# Fitting a nanobody to an FkbM family methyltransferase

This site asks a binder to cover an oily helical surface while also accommodating charged groups nearby. Nonpolar side chains generally gain from being buried against one another, whereas a charged group loses its water on burial and needs a partner in return. The target is an FkbM family methyltransferase from Streptosporangiaceae, and the binder is a nanobody. All structures and binding effects here are computational predictions, with no experimental measurements behind them.

Target sequence: MTPGVALRSAVAGAMPLRWFGALIRAVYPRLDAELARAAEFVPRGGTAVDVGVWYGPWTAALRRLGCSVVAVEANPRLAALAAAAFPDVRVVSAAASDASGTARLWLPPGGRGAEATASLVHEAGEPVEVRTVTIDELGLSDVRFMKVDVEGHELAALRGAERTVRRDRPLLLVELETRHQDIALVIDLLAGWGYSGSVLTEGRWVPLERFDLAAHQAERAAEVARGFIPRLLRPGEEYVNMVLFRPRP

Starting nanobody: QVQLVESGGGSVQAGGSLRLSCAASGVTSSIVAMGWFRQAPGKQREFVAAIIIINGSTYYADSVKGRFTITRDNAKNTMYLQMDSLKPEDTAVYYCNALVYLGRKQFYYYWGQGTQVTVSS

This is the structural model for those sequences.
Amino acid sequence: MTPGVALRSAVAGAMPLRWFGALIRAVYPRLDAELARAAEFVPRGGTAVDVGVWYGPWTAALRRLGCSVVAVEANPRLAALAAAAFPDVRVVSAAASDASGTARLWLPPGGRGAEATASLVHEAGEPVEVRTVTIDELGLSDVRFMKVDVEGHELAALRGAERTVRRDRPLLLVELETRHQDIALVIDLLAGWGYSGSVLTEGRWVPLERFDLAAHQAERAAEVARGFIPRLLRPGEEYVNMVLFRPRP
Amino acid sequence: QVQLVESGGGSVQAGGSLRLSCAASGVTSSIVAMGWFRQAPGKQREFVAAIIIINGSTYYADSVKGRFTITRDNAKNTMYLQMDSLKPEDTAVYYCNALVYLGRKQFYYYWGQGTQVTVSS
């Protein structure tokens, strides 16, 4: 048996990663509010960039919408999974950052299957050295959409995409979590590039000027720390952490 | 909290059939997938089959594809594994599992107690 077989054996007792990925791509569009509505706002055609791919639910959706997808994933195992799942997608196995180089990625400790989600911020488990790249160095053209969801590294990823974003003026979907970073820095950066943000709440897109995202998250900090099981059992409660940024006319 | 109870295990001759059942109870609305795993003596637990609740898609390990069929009765929260053309190498304890979504990209596995399947030559 080769080392590759030994690595697959190390995840025994859980659904194989390949099929867990297929499960996530099938169910997550009904669990994630913004993804469920992607057809309503994602521009058709051109290039779409999926930064922080995870198991690829956004990559799968963007492909079905007719986008040429470029996927950037820092976790080597998830990048390999994406490359196998999407042979027509350019998968970049690297962390999107503000400079080329290397960084440490902390993989979750223990657990099989569901715990395969990597954390760049949480320093528990085994570190892996990964490449960093800028989005600008990838040589992209006609970028119409970019999702940035990298567990608190969004500011650096966006700084490394400045030339691409200023040139192509894509729609940007960005995860903003106050527990990870000063979200005002991201909002101010994108405002300086001529972007304004909206959030999806109660089925409607609401401008950031009319939605206090930081207060919303602060009020729900304890609930988020315990996970979302109470939210699934209590209809009507929601947690907002994704902001859709549009270029101003 | 989800509880899973397997039934239907037993002994059969090679070439025979068995049907396993797994009944789910508790907070079942959060279940996004159910599946079967098995563990032979001295071996690691291995994936057998899964069914995705929302769309009914099924997945099978190569070793059982074409011989085993997973189905689900949504009204009763019960999953079945029809095992046909059984071989001695199918001998194992079979475990039902349920995958539950907790939100925020967090998932949790619930496991049954296991049911023995023995296939004689």
């Amino acid at each position: 048996m080769t080392p590759g077989v030994a690595l697959r054996s190390a995840v025994a007792g859980a659904m194989p990663l390949r099929w867990f990925g297929a499960l996530i791509r099938a169910v997550y569009p009904r669990l994630d509010a913004e993804l469920a509505r992607a057809a309503e706002f994602v521009p058709r055609g051109g290039t779409a960039v999926d930064v922080g791919v995870w198991y690829g639910p956004w990559t799968a959706a963007l492909r079905r919408l007719g986008c040429s997808v470029v996927a950037v994933e820092a976790n080597p195992r998830l990048a390999a999974l994406a490359a196998a799942a999407f042979p027509d997608v350019r998968v970049v196995s690297a962390a999107a950052s503000d400079a080329s180089g290397t960084a440490r990625l902390w993989l979750p400790p223990g657990g099989r299957g569901a715990e395969a989600t990597a954390s760049l911020v949480h320093e528990a488990g085994e570190p892996v050295e990964v490449r960093t790249v800028t989005i600008d160095e990838l040589g992209l053209s006609d970028v119409r959409f970019m999702k940035v969801d990298v567990e608190g590294h969004e500011l650096a990823a966006l700084r490394g995409a400045e030339r691409t974003v200023r040139r192509d003026r894509p729609l940007l979907l960005v995860e903003l979590e106050t527990r990870h970073q000063d979200i005002a820095l991201v909002i101010d950066l994108l405002a300086g590039w001529g972007y304004s943000g909206s959030v999806l709440t109660e089925g409607r897109w609401v401008p950031l000027e009319r939605f206090d995202l930081a207060a919303h998250q602060a009020e729900r900090a304890a609930e988020v720390a315990r996970g979302f099981i109470p939210r699934l059992l209590r209809p009507g409660e929601e947690y907002v952490n994704m902001v859709l940024f549009r270029p101003r006319p | 909290q989800v509880q899973l109870v397997e039934s239907g295990g037993g002994s059969v001759q090679a070439g025979g059939s068995l049907r396993l059942s797994c009944a789910a109870s508790g907070v079942t609305s959060s279940i996004v997938a159910m599946g079967w795993f098995r563990q032979a003596p001295g071996k690691q637990r291995e994936f057998v089959a899964a069914i995705i609740i929302i769309n009914g898609s099924t997945y099978y390990a190569d070793s059982v594809k074409g011989r085993f069929t997973i189905t689900r009765d949504n009204a009763k929260n019960t999953m079945y594994l029809q095992m046909d053309s059984l071989k001695p190498e199918d001998t194992a304890v079979y475990y039902c599992n349920a995958l539950v979504y907790l939100g925020r990209k967090q998932f949790y596995y619930y496991w049954g107690q296991g049911t023995q399947v023995t296939v004689s030559s």

Numbering is sequential along each chain and follows no antibody scheme. In the starting model, the binder's framework residues Phe37 and Phe47 rest on the target around Met15, while CDR2 lies along the target's Trp19 to Arg30. CDR3 covers the target's Phe20, Ile24, Tyr28 and Leu31 and reaches toward Trp54 and Asp149.

Each trial is compared with the reference, the best design up to that point. Substitutions are always in the binder.

## Trial 1: Tyr101 to Met

Tyr101, in CDR3, lies against the target's Tyr28 and Leu31. As far as binding the target goes, Met here is predicted to be highly detrimental, and the starting design remains the reference.

Met keeps both partners, but the pose shifts and the binder's Lys105 loses the target's Tyr28. New contacts from the binder's Gly103 and Arg104 do not compensate. A rigid ring may brace the loop in a way that a flexible chain cannot.

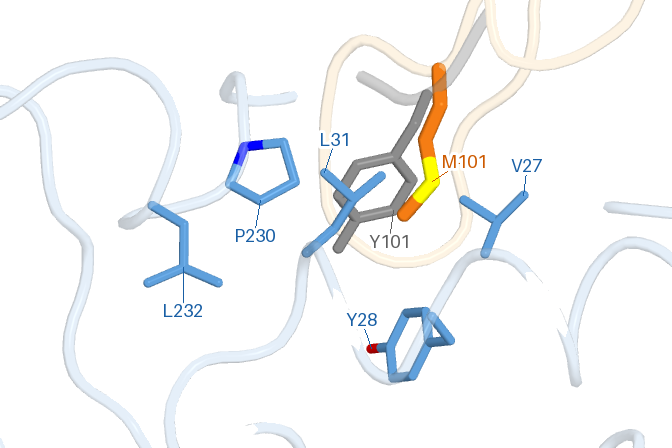
Tyr101 to Met near the target's Tyr28 and Leu31, with the old side chain gray, the new one orange and target residues blue. The close-ups each come from a single predicted structure, whose polar contacts are dashed; some don't hold up in repeat predictions, and the text doesn't count them.

## Trial 2: Gly103 to Ala

Gly103, in CDR3, only grazes the target's Phe228. The Ala variant's predicted binding outperforms the reference, and it becomes the new reference.

Ala makes no stable contact itself. In the shifted pose, the binder's Arg104 trades the target's Tyr239 for a salt bridge with Asp149, and the binder's Phe107 reaches Leu31, although Lys105 leaves the target's Tyr28. The benefit is probably indirect, since a methyl group restricts the backbone while adding little bulk.

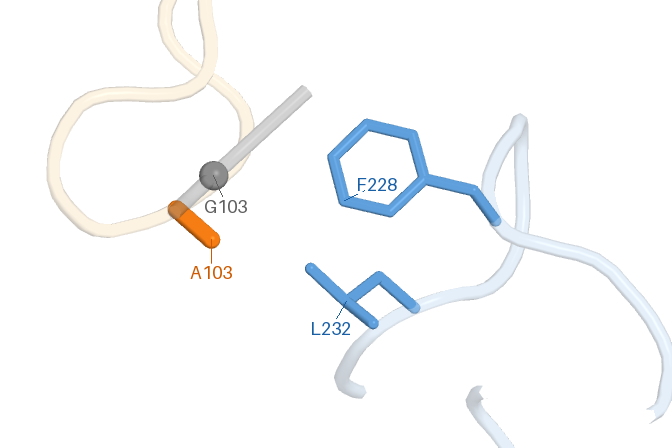
Gly103 to Ala beside the target's Phe228 and Leu232.

## Trial 3: Tyr59 to Phe

Tyr59, in CDR2, rests on the target's Trp19. In the presence of Phe, predicted binding appears unaffected, so Tyr stays.

Phe holds on to Trp19 and also meets the target's Ala22. The shared ring seems to do the work, with little help from the hydroxyl.

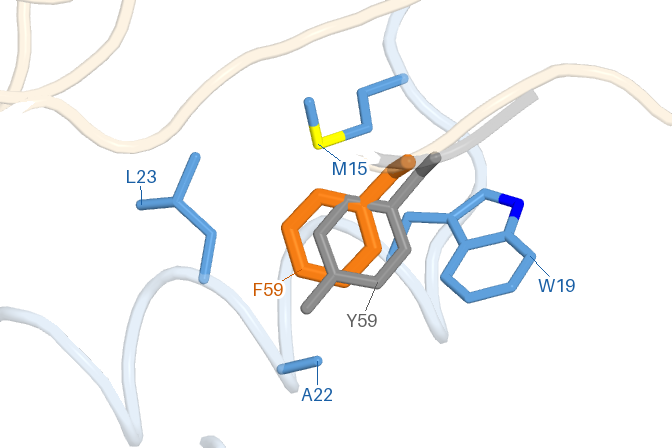
Tyr59 to Phe among the target's Met15, Trp19, Ala22 and Leu23.

## Trial 4: Ile52 to Leu, Asn55 to Leu and Tyr108 to His

In CDR2, Ile52 touches the target's Leu23 and Asn55 skims Ala26, while Tyr108 in CDR3 contacts the target's Val5. For predicted binding, the combination is strongly detrimental and is dropped.

The pose moves. Leu52 adds the target's Val27, Leu55 meets Ala26 and Arg30, and His108 only brushes Leu7. The added packing does not account for the decline, and no single substitution can be blamed.

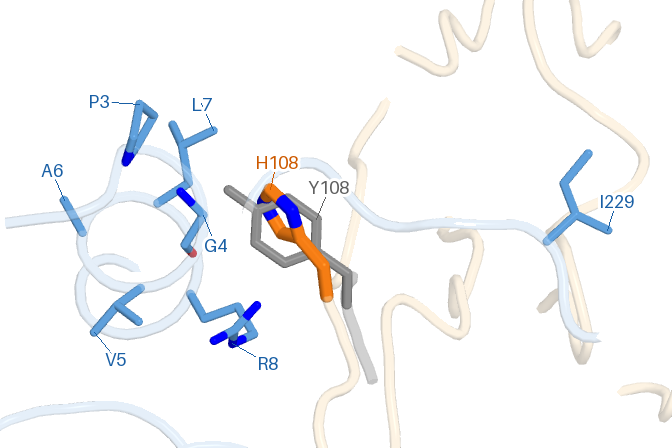
Tyr108 to His near the target's Val5, Leu7 and Arg8.

## Trial 5: Tyr108 to Ser

Tyr108 again starts against the target's Val5, but now changes alone. The Ser variant's modelled binding parallels the reference, which keeps Tyr.

Ser makes only a glancing contact with the target's Arg8. In this pose, the ring's contact with Val5 appears dispensable.

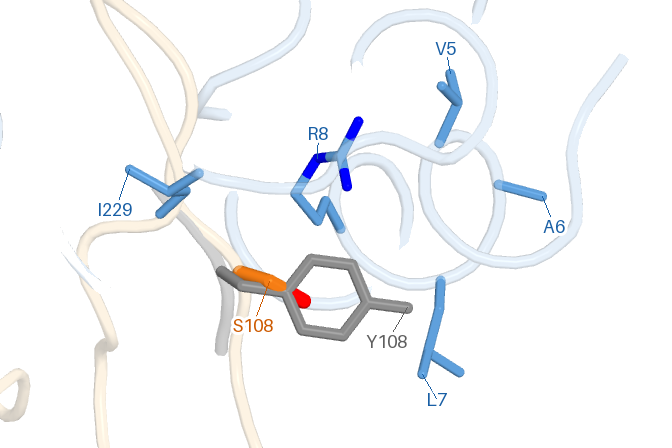
Tyr108 to Ser alongside the target's Val5, Leu7 and Arg8.

## Trial 6: Ile54 to Leu, Tyr101 to Leu and Tyr110 to Gly

Ile54 in CDR2 leans on the target's Arg30, Tyr101 touches Leu31, and Tyr110 in CDR3 has no consistent partner. With these substitutions, predicted binding appears greatly diminished, and the reference stands.

The model finds no reliable placement for this binder, so new contacts cannot be read. Losing the ring at 101 is a plausible cause given trial 1, but the other changes may contribute.

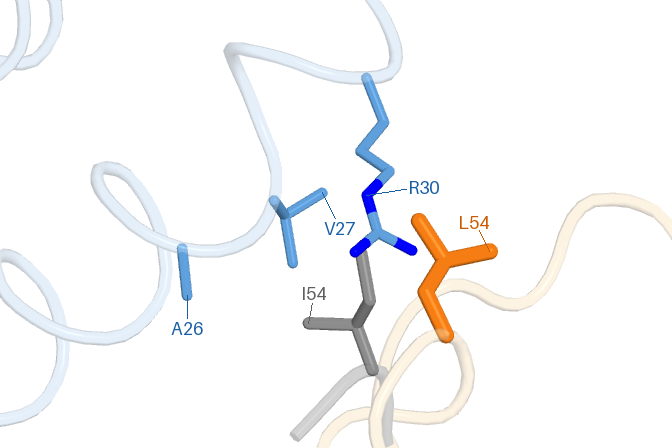
Ile54 to Leu by the target's Ala26, Val27 and Arg30.

## Trial 7: Arg104 to Pro

Arg104, in CDR3, forms salt bridges with the target's Asp32, Asp149 and Glu175 and touches Met242. As far as binding goes, Pro is predicted to be beneficial, and it joins Ala103 in the reference.

Pro settles against the target's Tyr239 and Asn241. As the pose shifts, the binder's Leu102 and Tyr108 both reach the target's Pro230. The salt bridges may have done little more than repay the cost of desolvating Arg, whereas Pro offers nonpolar surface and could stiffen the turn.

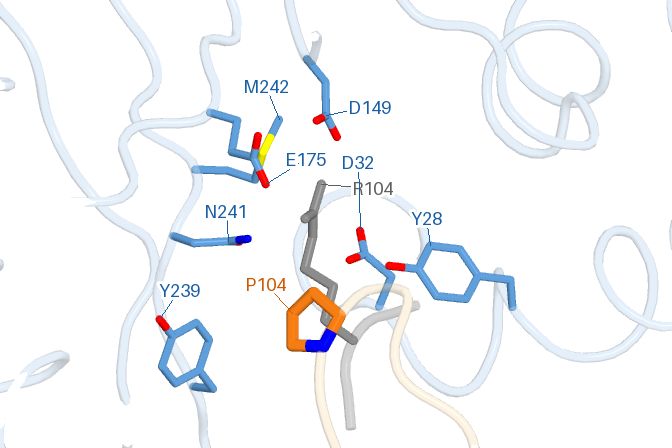
Arg104 to Pro amid the target's Asp32, Asp149, Glu175, Tyr239 and Asn241.

## Trial 8: Leu102 to Ile

Leu102, in CDR3, sits against the target's Pro230 and Leu232. The Ile variant's computed binding underperforms the reference, so Leu stays.

Ile loses Leu232 and scarcely reaches Pro230. The two side chains are isomers, which points to shape: branching next to the backbone probably suits this surface less well.

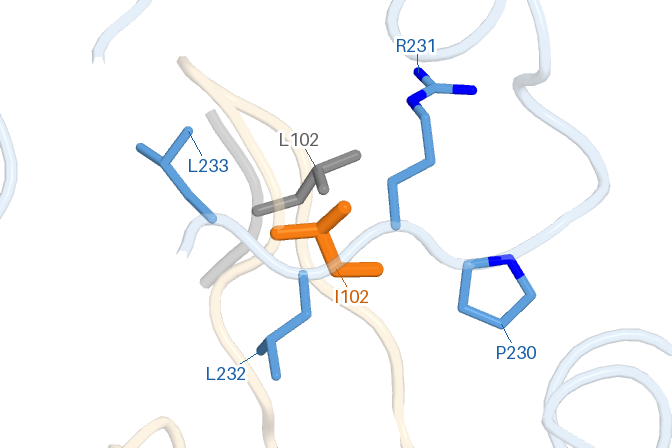
Leu102 to Ile next to the target's Pro230 through Leu233.

## Trial 9: Ile54 to Phe

Ile54 contacts the target's Arg30. In the presence of Phe, predicted binding appears essentially unchanged, and the reference keeps Ile.

The ring spans the target's Val27 and Arg30, and the shifted pose brings the binder's Ile52 onto that valine and Phe37 onto Met15. There seems to be room for an aromatic group, though the extra contacts bring no clear gain.

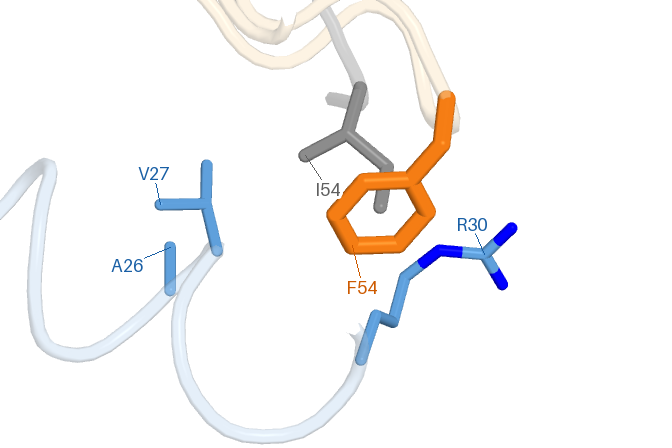
Ile54 to Phe beside the target's Ala26, Val27 and Arg30.

## Trial 10: Val100 to Ala

Val100, in CDR3, rests against the target's Leu232. For binding the target, Ala is predicted to be detrimental, and the reference is unchanged.

Ala has no lasting contact, and the binder's Leu102 slips off the target's Pro230 as the pose shifts. With the rest of this sequence, Val likely helps seat CDR3.

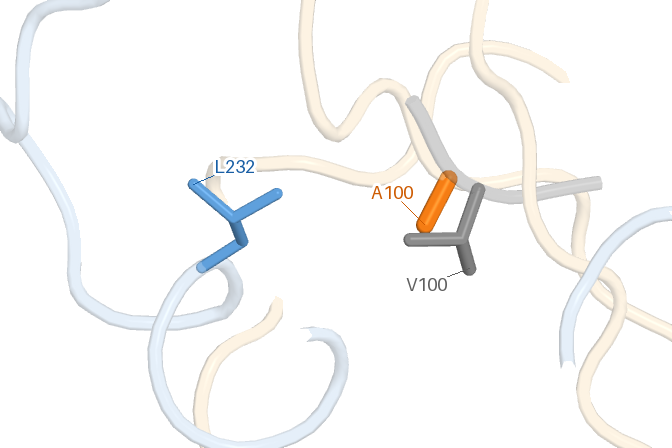
Val100 to Ala opposite the target's Leu232.

## Trial 11: Ile54 to Phe, Ser57 to Thr and Val100 to Ala

Ile54 touches the target's Arg30 and Val100 touches Leu232, while Ser57 in CDR2 has no regular partner. This variant's predicted binding outperforms the reference, and all three substitutions are carried forward.

Phe54 covers the target's Ala26, Val27 and Arg30. Thr57 makes no steady contact, and Ala100 only skims Leu232. In the new pose, the binder's Ile52 gains the target's Val27, Tyr59 gains Leu23, and the binder's own Val27, in CDR1, meets the target's Pro235. Contacts with the target's Pro230 are lost, as is that between the binder's Leu99 and Leu23.

Alone, Phe54 is neutral and Ala100 unfavorable, and Thr57 is never tested separately. The gain therefore belongs to the set, perhaps because it allows a different seating along the helix.

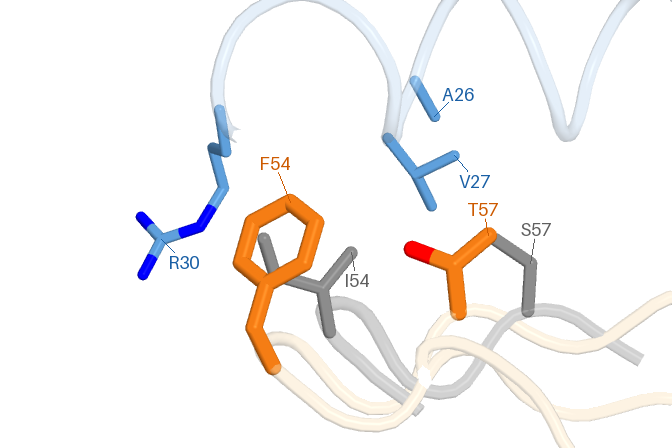
Ile54 to Phe and Ser57 to Thr, with the target's Ala26, Val27 and Arg30.

## Trial 12: Ala103 to Trp

Ala103 now lies against the target's Phe228. With Trp in its place, modelled binding appears sharply diminished, so Ala stays.

Trp contacts the target's Arg220, Glu223, Arg231, Glu237 and Tyr239, with hydrogen bonds to Arg231 and Arg234. However, the pose shifts, and the binder's Val27, Phe37 and Ile52 lose the target's Pro235, Ala14 and Leu23, respectively. The bulky indole probably finds room among charged residues at the expense of the wider fit.

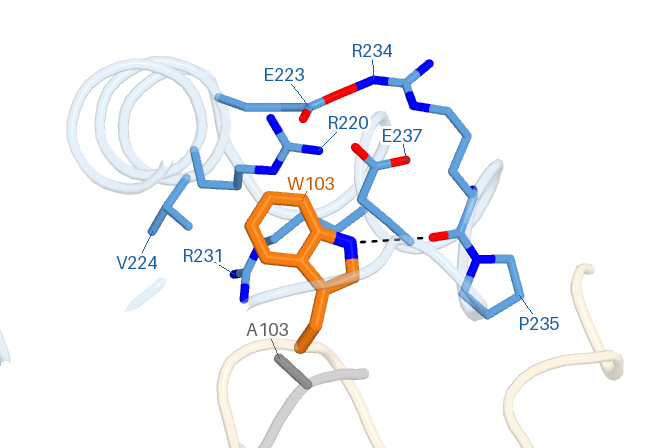
Ala103 to Trp among the target's Arg220, Glu223, Arg231, Arg234 and Glu237.

## Trial 13: Phe54 to Val

Phe54 covers the target's Ala26, Val27 and Arg30. As far as predicted binding goes, Val is severely detrimental, and Phe is retained.

Val keeps only Arg30. The binder's Val27 also loses the target's Pro235, and Tyr59 loses Leu23. Although Ile and Phe are comparable in trial 9, this reference seems to need more reach than the smaller Val provides.

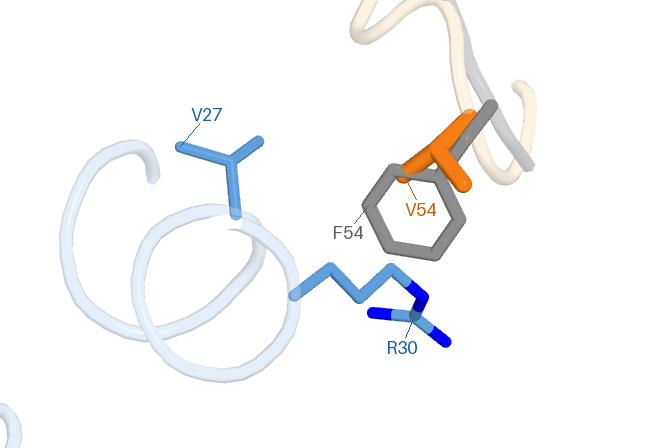
Phe54 to Val near the target's Val27 and Arg30, with the old binder laid onto the new pose.

## Trial 14: Tyr101 to Arg, Gln106 to Leu and Tyr108 to Glu

These CDR3 residues all touch the target: Tyr101 at Leu31, Gln106 at Phe228, and Tyr108 at Ile229 and Leu232. The variant's predicted binding falls far short of the reference, and it is set aside.

Arg101 still meets Leu31, but Leu106 only grazes the target's Gly227 and Glu108 has no steady partner. The pose also shifts. Placing charges against nonpolar surface is a likely cost, though the individual effects cannot be separated.

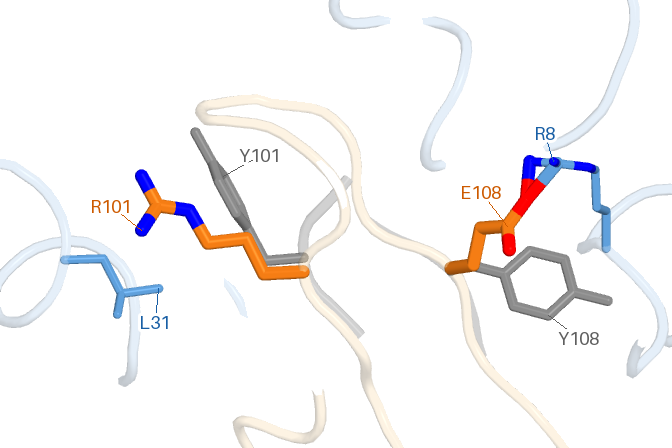
Tyr108 to Glu and Tyr101 to Arg near the target's Arg8 and Leu31, with the old binder laid onto the new pose.

## Trial 15: Leu99 to Ala

Leu99, early in CDR3, only lightly touches the target's Phe20 and Leu23. In the presence of Ala, predicted binding appears much diminished, and Leu stays.

Ala still brushes Leu23, but the pose moves. The binder's Phe37 and Phe47 lose the target's Ala14 and Met15, and the binder's Val27 loses Pro235. Leu99's direct contacts seem too slight to explain this, so it may instead support CDR3 and the binder's orientation.

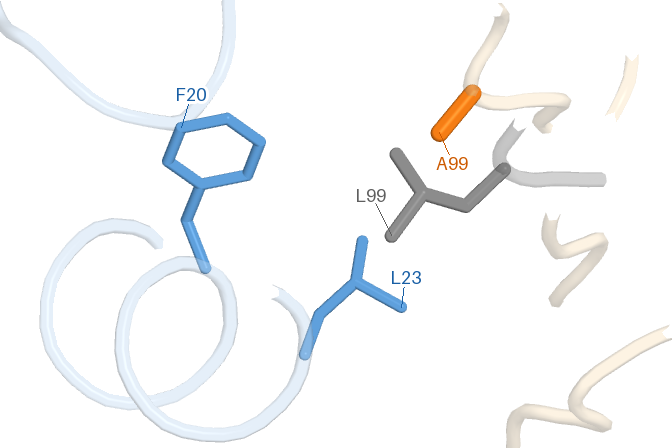
Leu99 to Ala facing the target's Phe20 and Leu23.

## The resulting design

The best design overall comes from trial 11 and carries Ile54 to Phe, Ser57 to Thr, Val100 to Ala, Gly103 to Ala and Arg104 to Pro. Its predicted binding is far better than that of the start, and its interface is modelled with confidence.

Final sequence: QVQLVESGGGSVQAGGSLRLSCAASGVTSSIVAMGWFRQAPGKQREFVAAIIIFNGTTYYADSVKGRFTITRDNAKNTMYLQMDSLKPEDTAVYYCNALAYLAPKQFYYYWGQGTQVTVSS

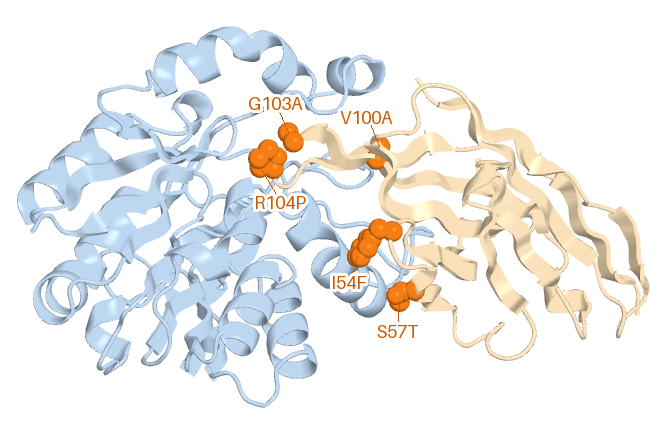
The final complex, with the target pale blue, the binder pale orange and side chains that differ from the start as orange spheres.

## What this target wants from a binder

The predictions favor broad nonpolar coverage of the target from Met15 to Leu31. The binder supplies it through framework Phe37 and Phe47, Ile52, Phe54, an aromatic ring at 59, Tyr101 and Phe107. Every variant that replaces Tyr101 fares far worse, although only Met is tested alone. Phe54 and Ala100 are favored as part of a set with Thr57.

Near the target's Phe228 to Asn241, the models favor a shaped CDR3 turn: Leu at 102, a small Ala at 103 and Pro at 104, with Leu99 probably providing support. The binder's Lys105 pairs with the target's Asp149 and Glu151, and its Asp62 pairs with Arg18. Neither is varied here, so their contributions remain untested.

The predictions argue against bulk at 103, Ile at 102, and trimming Phe54 to Val or Leu99 to Ala. More tentatively, they discourage charges at 101 and 108, which face nonpolar target residues. Extra contacts or salt bridges at one position are a poor guide to predicted binding unless the rest of the interface stays well seated.